Changes to a nanobody against an Hpt domain-containing protein

The target was an Hpt domain-containing protein from Parvularcula, possibly a single domain of it: MTDQAIDFDHLDRYVAGDAALRDEVLTIFEGQVARCLRLLNPEGPNEEWRSIAHALKGASRGIGAWTVGAYCERAEKMTGTDEDVFEVRVALKEQIQSSVDEALTAIRELRRTA

The starting nanobody, numbered sequentially along its chain, was: EVQLVESGGGLVQAGDSLRLSCTASGRLYSYAAIAWFRQAPGKEREFVSVIRVLLDRTDYADSVRGRFSISADSAKNTVYLQMNSLKPEDTAVYYCAVGRGPNGRLNRRPEDYDHWGQGTQVTVSS

Co-folded model of the target and the binder:
Amino acid sequence: MTDQAIDFDHLDRYVAGDAALRDEVLTIFEGQVARCLRLLNPEGPNEEWRSIAHALKGASRGIGAWTVGAYCERAEKMTGTDEDVFEVRVALKEQIQSSVDEALTAIRELRRTA
Amino acid sequence: EVQLVESGGGLVQAGDSLRLSCTASGRLYSYAAIAWFRQAPGKEREFVSVIRVLLDRTDYADSVRGRFSISADSAKNTVYLQMNSLKPEDTAVYYCAVGRGPNGRLNRRPEDYDHWGQGTQVTVSS
């Protein structure tokens, strides 16, 4: 885990230092995580849960939100019949939401100082 | 509301092993991080080890890496610290702590933790 909610060195490399492209990528991320978090249901079918967690993982890793991606990777694997799957999914969704909120705060701060 | 109970401390000789336990009143995966800290007389509380159960990740202070091992038993709501090759410098009160942790940060600072146990004394003699 890094000290930052977003690894800006990674993000800058991904967009080749293009600030306009960076802003566009971050805007896409914001929309993607909002949609996915609304649909991420701890009571939902395994395939739906896994698919949404996978999408969140990809979106998060794309911008260098490594903590979000790590929780999403664990969530993606939380399928099956174990008696505590629902409780663990609830805990994972809480951590995904919290780490996304910190990533969104970092994006707002970046835009304020740009 | 959150209760943490440490046990397993005692008096041992240098080179001995000791296993500490921390039993939580809630589910281990409800916490972002569960850590061990220690405090020697006249010193500040220092980080020893952390486990992030949901991420299946552990970390250690350099002074204990390779000698101490942290693990969790979710069925028993218990975190363990296995301490091998103990040195007199390991003498301290050992505290278990849990917290939500700052996002993306290593949870090495005491201020990152919301709840603390009472501590268990470990004394290592020559």
């Amino acid at each position: 885990m890094t000290d930052q909610a977003i690894d800006f060195d990674h993000l800058d490399r991904y967009v080749a230092g293009d600030a306009a492209l960076r802003d566009e990528v971050l805007t896409i991320f914001e929309g993607q995580v909002a949609r996915c978090l609304r649909l991420l249901n701890p009571e939902g079918p395994n395939e739906e849960w896994r698919s949404i967690a996978h999408a969140l993982k990809g979106a998060s890793r794309g911008i260098g939100a490594w903590t979000v991606g790590a929780y999403c990777e664990r969530a993606e694997k939380m399928t099956g019949t174990d008696e505590d799957v629902f409780e663990v999914r609830v805990a994972l969704k809480e951590q995904i939401q919290s780490s996304v909120d910190e990533a969104l705060t970092a994006i707002r701060e970046l835009r304020r100082t740009a | 509301e959150v209760q943490l109970v440490e046990s397993g401390g005692g008096l041992v000789q240098a080179g001995d092993s000791l296993r500490l336990s921390c039993t939580a009143s809630g589910r281990l995966y409800s916490y972002a991080a569960i850590a061990w800290f220690r405090q020697a007389p006249g010193k500040e509380r220092e980080f020893v080890s952390v486990i992030r159960v949901l991420l299946d990740r552990t970390d250690y202070a350099d002074s204990v890496r390779g000698r101490f091992s942290i693990s969790a038993d979710s069925a028993k709501n218990t975190v363990y610290l296995q301490m091998n090759s103990l040195k007199p410098e390991d003498t301290a009160v050992y505290y278990c702590a849990v917290g939500r942790g700052p996002n993306g940060r290593l949870n090495r600072r005491p201020e990152d933790y919301d709840h603390w146990g009472q501590g268990t004394q470990v004394t290592v003699s020559s």

Every structure and every effect on binding described here was a model's prediction, not a measurement.

1. N103R, in the nanobody's CDR3, ranked about level with the starting design, which remained the template. The asparagine had hydrogen-bonded to the target's S98, rested against S99 and made a backbone hydrogen bond to E102. Arginine only grazed E102, despite their opposite charges. New contacts from the binder's R100 and P102 to the same target helix may have offset the loss.

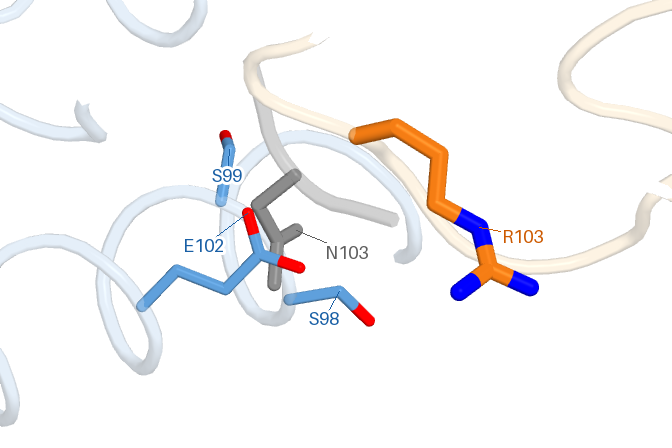
N103R is shown near target S98, S99 and E102, with the old side chain in gray, the new one in orange and target residues in blue. Dashes in these pictures mark polar contacts in a single prediction; the description keeps to bonds found in a majority of the models.

2. G101R + P102A, side by side in CDR3, ranked better and became the template. Proline had hardly reached the target, whereas alanine packed against its Y71 and S99 and formed backbone hydrogen bonds to Q95 and S98. Arginine brushed Q95 and S98, where glycine had made no lasting contact. The binder's R100 gained a backbone bond to Q95, while N103 lost its hydrogen bonds. Removing proline frees a backbone NH and may have let the loop settle differently, but this candidate could not separate the two changes.

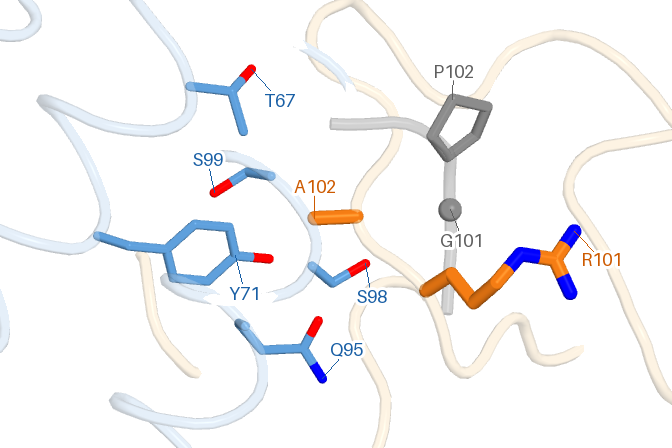
G101R + P102A is shown near target T67, Y71, Q95, S98 and S99, with the old binder laid onto the new pose.

3. R101G, which undid half of that pair, left the nanobody less likely to bind, by the model. Arginine's own contact with the target's Q95 and S98 had been light, yet without it the binder's A102 lost its packing on Y71 and its backbone bond to S98. Position 101 therefore contributed, perhaps because a residue less flexible than glycine steadied its neighbor. R101 stayed.

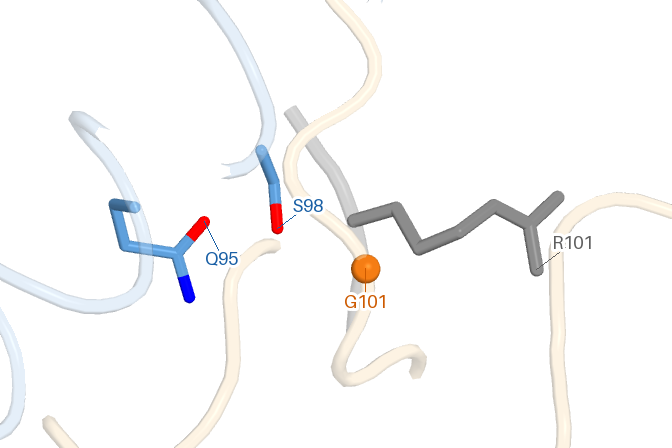
R101G is shown with target Q95 and S98.

4. A32K, in CDR1, ranked far worse than the template. Like alanine, lysine only skimmed the target's Y71 and Q95. The losses came in CDR3, where R100 and A102 gave up their backbone bonds to Q95 and A102 came away from Y71. The long, charged side chain probably crowded that loop, and alanine was kept.

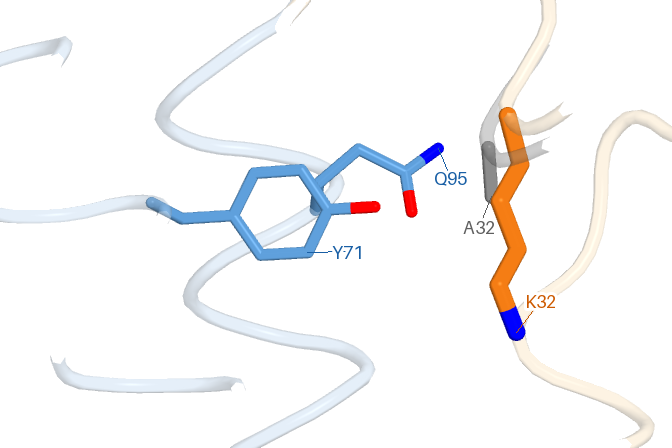
A32K is shown with target Y71 and Q95.

5. L55F, in CDR2, made predicted binding far less likely and was dropped. Leucine had lain against A70 and Y71 on a target helix. With phenylalanine the model could not place the nanobody with confidence, so there were no reliable new contacts to compare. A rigid ring may not have fitted where the smaller, branched leucine did.

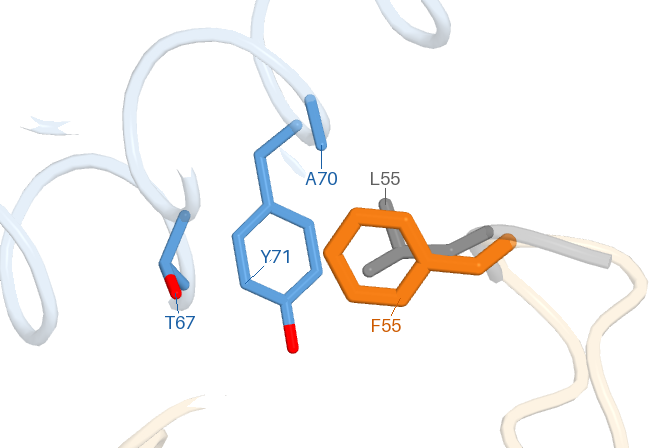
L55F is shown with target T67, A70 and Y71.

6. With G104L, in CDR3, the candidate ranked worse. Glycine had made a backbone hydrogen bond to the target's T67. Leucine lost it and packed against A5, T67 and E102, while the binder's A102 added packing on S98. Trading a hydrogen bond for hydrophobic bulk beside a hydroxyl and a carboxylate was apparently a poor exchange, and the template kept glycine.

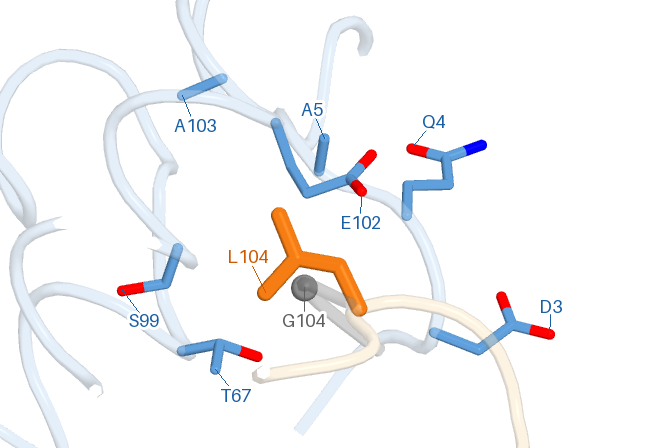
G104L is shown with target D3, Q4, A5, T67, S99, E102 and A103.

7. R57L, in CDR2, was less likely to bind than the template, by the model, and was set aside. Arginine had only just reached the target's A70, and leucine only just reached M1. Such faint contacts did not explain the decline.

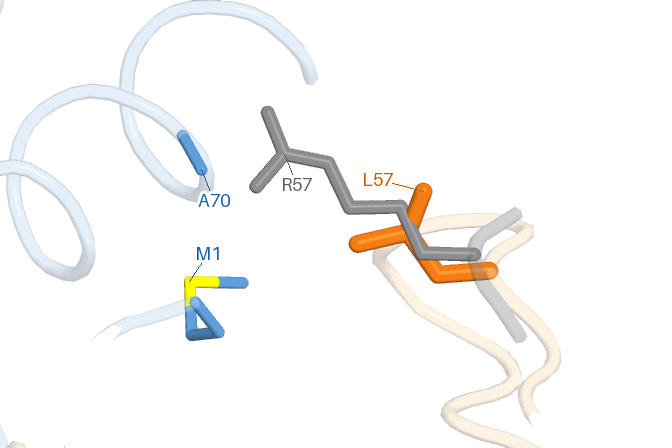
R57L is shown with target M1 and A70.

8. A32F, back in CDR1, ranked far below the template. The ring packed on the target's Y71 and Q95, which alanine had merely brushed, and the binder's A102 picked up S98. But as with lysine, R100 and A102 lost their backbone bonds to Q95, and A102 left Y71. Two chemically different side chains had disrupted the same contacts, which pointed to size as the problem. A32 remained.

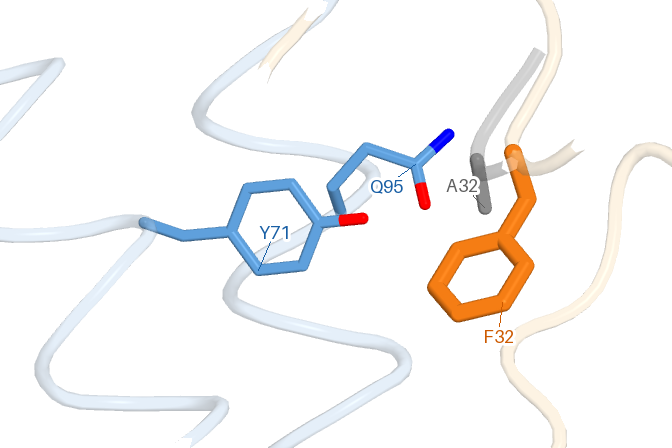
A32F is shown with target Y71 and Q95.

9. R105N, in CDR3, ranked worse and was not carried forward. Arginine had lain along D3 and Q4 in the target's N-terminal loop. Asparagine replaced that packing with a hydrogen bond between its backbone and that of D3. A long, positive side chain may have suited this acidic stretch better than a short, neutral one.

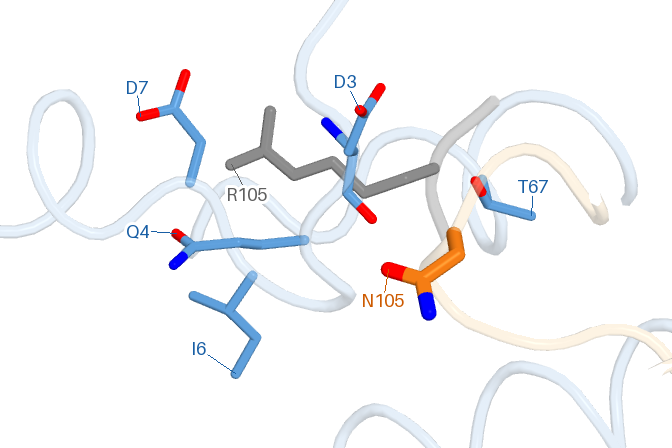
R105N is shown with target D3, Q4, I6, D7 and T67.

10. A102G, in CDR3, lowered the modelled likelihood of binding. Alanine had packed on the target's Y71 and S99, with backbone bonds to Q95 and S98, but glycine held no lasting contact at all. Removing one methyl group thus cost backbone interactions too, suggesting that alanine both filled a small space and restrained the loop. It was retained.

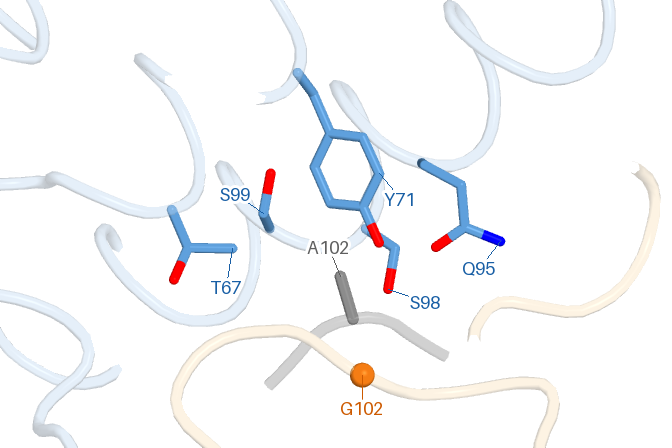
A102G is shown with target T67, Y71, Q95, S98 and S99.

11. G99L, near the start of CDR3, ranked better and gave a new template. Neither glycine nor leucine made steady contact with the target. Elsewhere, the binder's R101 now packed against the target's E94 and formed a salt bridge with it, while R27 in CDR1 lost its salt bridge to E87. The benefit was presumably indirect, with leucine stiffening or repositioning the loop.

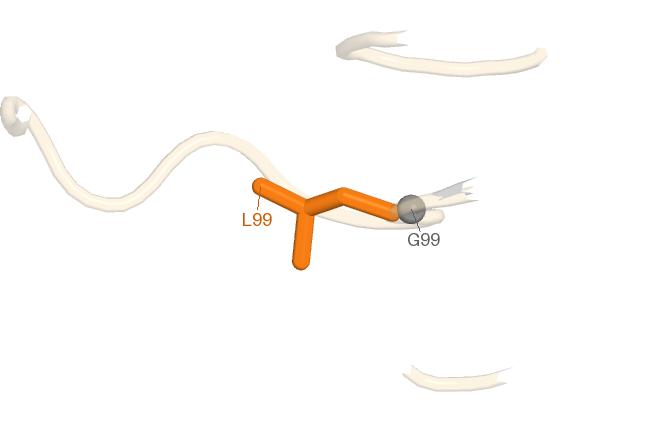
G99L is shown alone, with no target residue close enough to be drawn.

12. Y31R, in CDR1, left the candidate far less likely to bind, by the model. Tyrosine had made only glancing contact with the target's Q95, yet arginine yielded no trustworthy pose. That contact could not account for so large a drop, though the ring may have supported the binder's own loops. Y31 was kept.

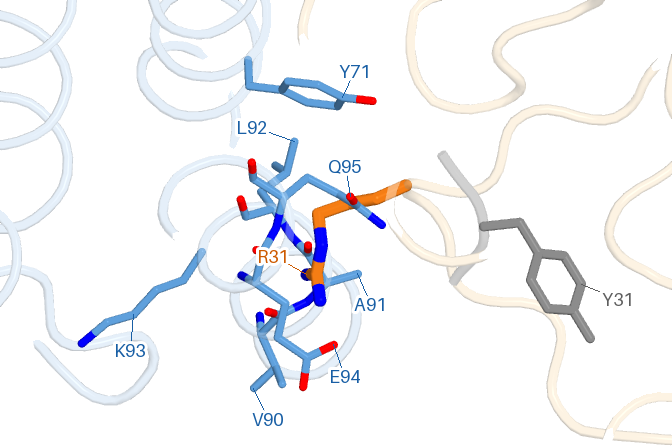
Y31R is shown near target Y71 and V90 through Q95, with the variant laid onto the earlier design's pose.

13. L106R, in CDR3, made no real difference to the ranking, so leucine stayed. It had packed on the target's T2 and D3 and made a backbone hydrogen bond to D3. Arginine kept both interactions with D3 but lost T2, and the salt bridge from the binder's R27 to E87 returned. The backbone bond may have mattered more here than the kind of side chain.

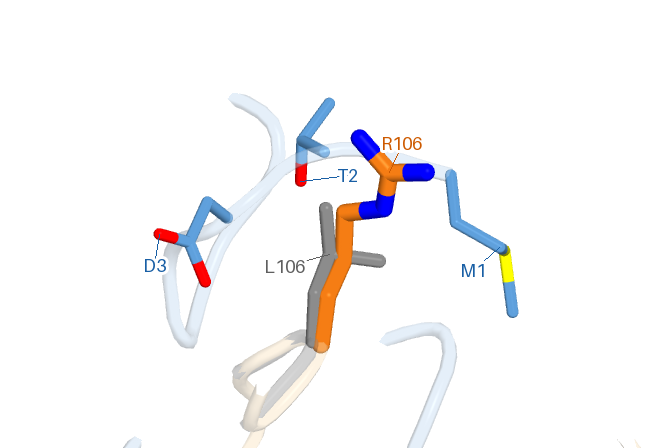
L106R is shown with target M1, T2 and D3.

14. R101K, in CDR3, ranked about the same as the template, which kept arginine. Arginine had packed on the target's E94 and S98 and formed a salt bridge with E94. Lysine only grazed Q95 and S98, while the binder's R27 again paired with E87. The E94 bridge therefore looked dispensable. Since glycine had ranked worse here, a long, basic side chain seemed to matter more than that particular pairing.

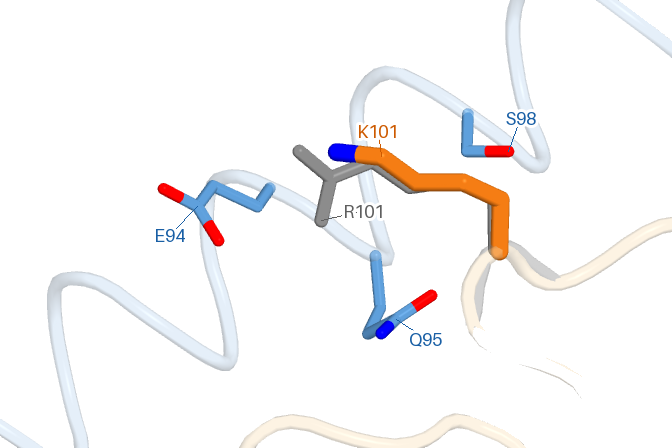
R101K is shown with target E94, Q95 and S98.

15. G104S, in CDR3, was more likely to bind, by the model, and became the template. Glycine had by now been only loosely touching the target's T2, Q4, A5 and T67. Serine hydrogen-bonded to T67 and E102 and added a backbone bond to E102. The binder's R27 regained E87 and A102 packed on Q95, although Y29, R101 and N103 lost packing on A91, E94 and E102, respectively. A small hydroxyl, able to donate and accept hydrogen bonds, appeared to suit this polar spot as leucine had not.

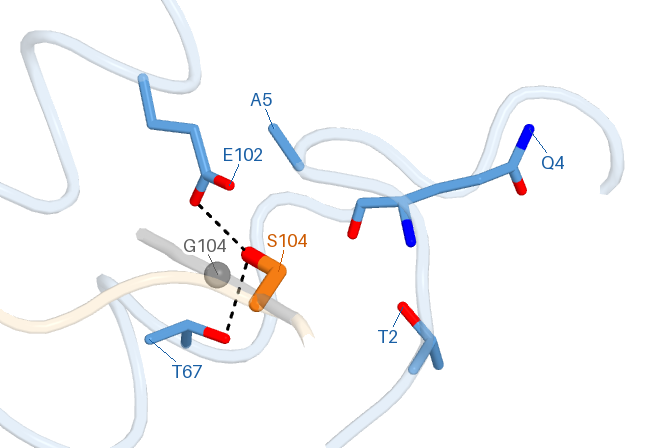
G104S is shown with target T2, Q4, A5, T67 and E102.

16. N103T, next door in CDR3, ranked worse, and asparagine remained. Both residues made only marginal contact with the target's M1, T67 and E102, so the contacts offered no explanation. Threonine branches close to the backbone and may have been less comfortable in this loop.

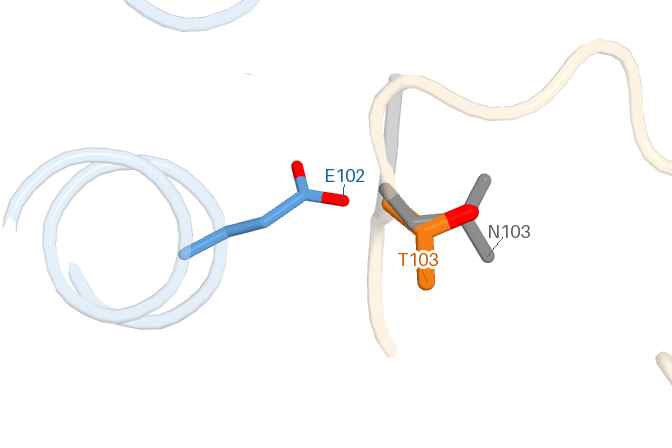
N103T is shown with target E102.

17. R105K, in CDR3, left the ranking essentially unchanged and was not adopted. In this template arginine only brushed the target's M1 and D3, and lysine brushed D3 alone. Set beside the earlier decline with asparagine, this suggested that length or positive charge was useful here, and that either basic residue could supply it.

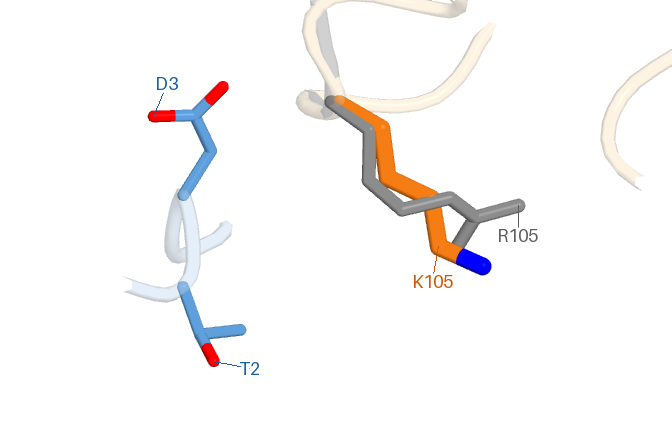
R105K is shown with target T2 and D3.

18. Y31W + R101K, spanning CDR1 and CDR3, was about as likely to bind as the template, by the model, and neither change was kept. Tryptophan skimmed the target's Q95 as tyrosine had. Lysine again gave up the salt bridge to E94 and the packing on S98, touching Q95 and S98 only lightly. Because R101K alone had been neutral in an earlier template, tryptophan was probably tolerated too, consistent with a preference for an aromatic ring at position 31.

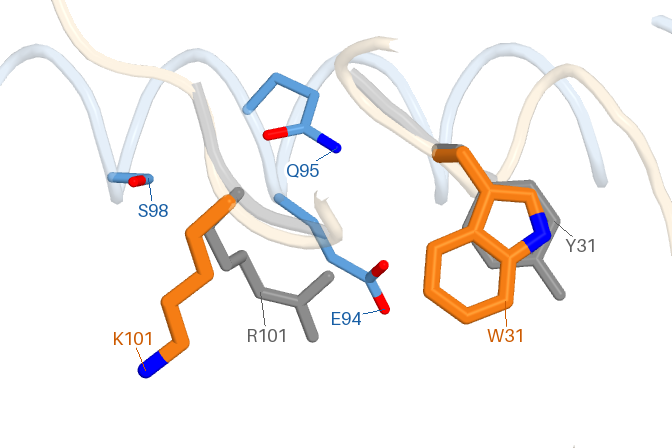
Y31W + R101K is shown with target E94, Q95 and S98.

19. S104I, in CDR3, ranked far worse, and serine was retained. Isoleucine packed against the target's Q4, A5 and E102 but lost all of serine's hydrogen bonds to T67 and E102. As with leucine, hydrophobic bulk seemed a poor substitute for polar bonding at this site.

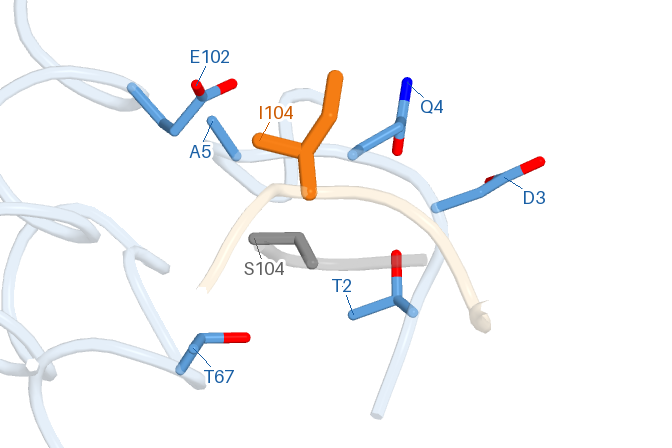
S104I is shown with target T2, D3, Q4, A5, T67 and E102.

The best design overall came from candidate 15 and carried G99L + G101R + P102A + G104S, all in CDR3. It ranked far better than the start and had a confidently predicted interface: EVQLVESGGGLVQAGDSLRLSCTASGRLYSYAAIAWFRQAPGKEREFVSVIRVLLDRTDYADSVRGRFSISADSAKNTVYLQMNSLKPEDTAVYYCAVLRRANSRLNRRPEDYDHWGQGTQVTVSS

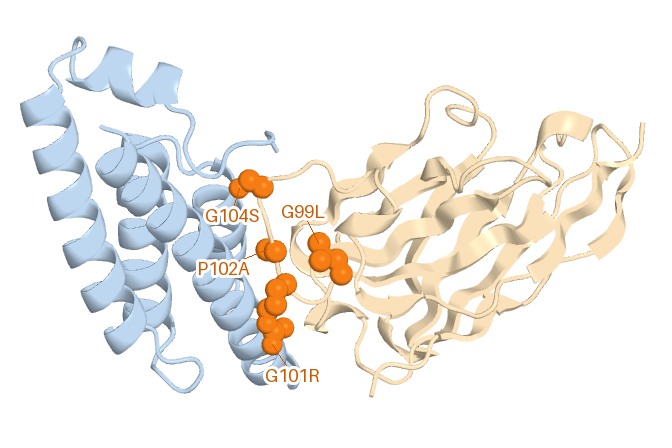
The whole final complex is shown with the target in pale blue, the binder in pale orange and the side chains that differ from the start as orange spheres.

For this target, the predictions favored a binder whose CDR3 lay close against the helix bearing Q95, S98 and E102. That meant backbone hydrogen bonds from binder positions 100 and 102, an alanine at 102 against the target's Y71 and Q95, and a small hydroxyl at 104 to bridge T67 and E102. Arginine or lysine served at 101 and 105, and leucine at 99 helped, apparently without touching the target.

The other loops completed the modelled interface. The binder's L54 and L55 covered the hydrophobic patch formed by the target's A70, Y71, A91 and L92, while R52 rested on M1. The binder's R27 and Y29 engaged the target's E87, with Y29 also against V88. Of these binder positions, only 55 was varied.

The predictions favored keeping position 32 small and position 31 aromatic. They weighed against phenylalanine at 55, leucine at 57, glycine at 101 or 102, threonine at 103, bulky hydrophobic residues at 104 and asparagine at 105. Extra packing did not pay when it displaced CDR3's hydrogen bonds.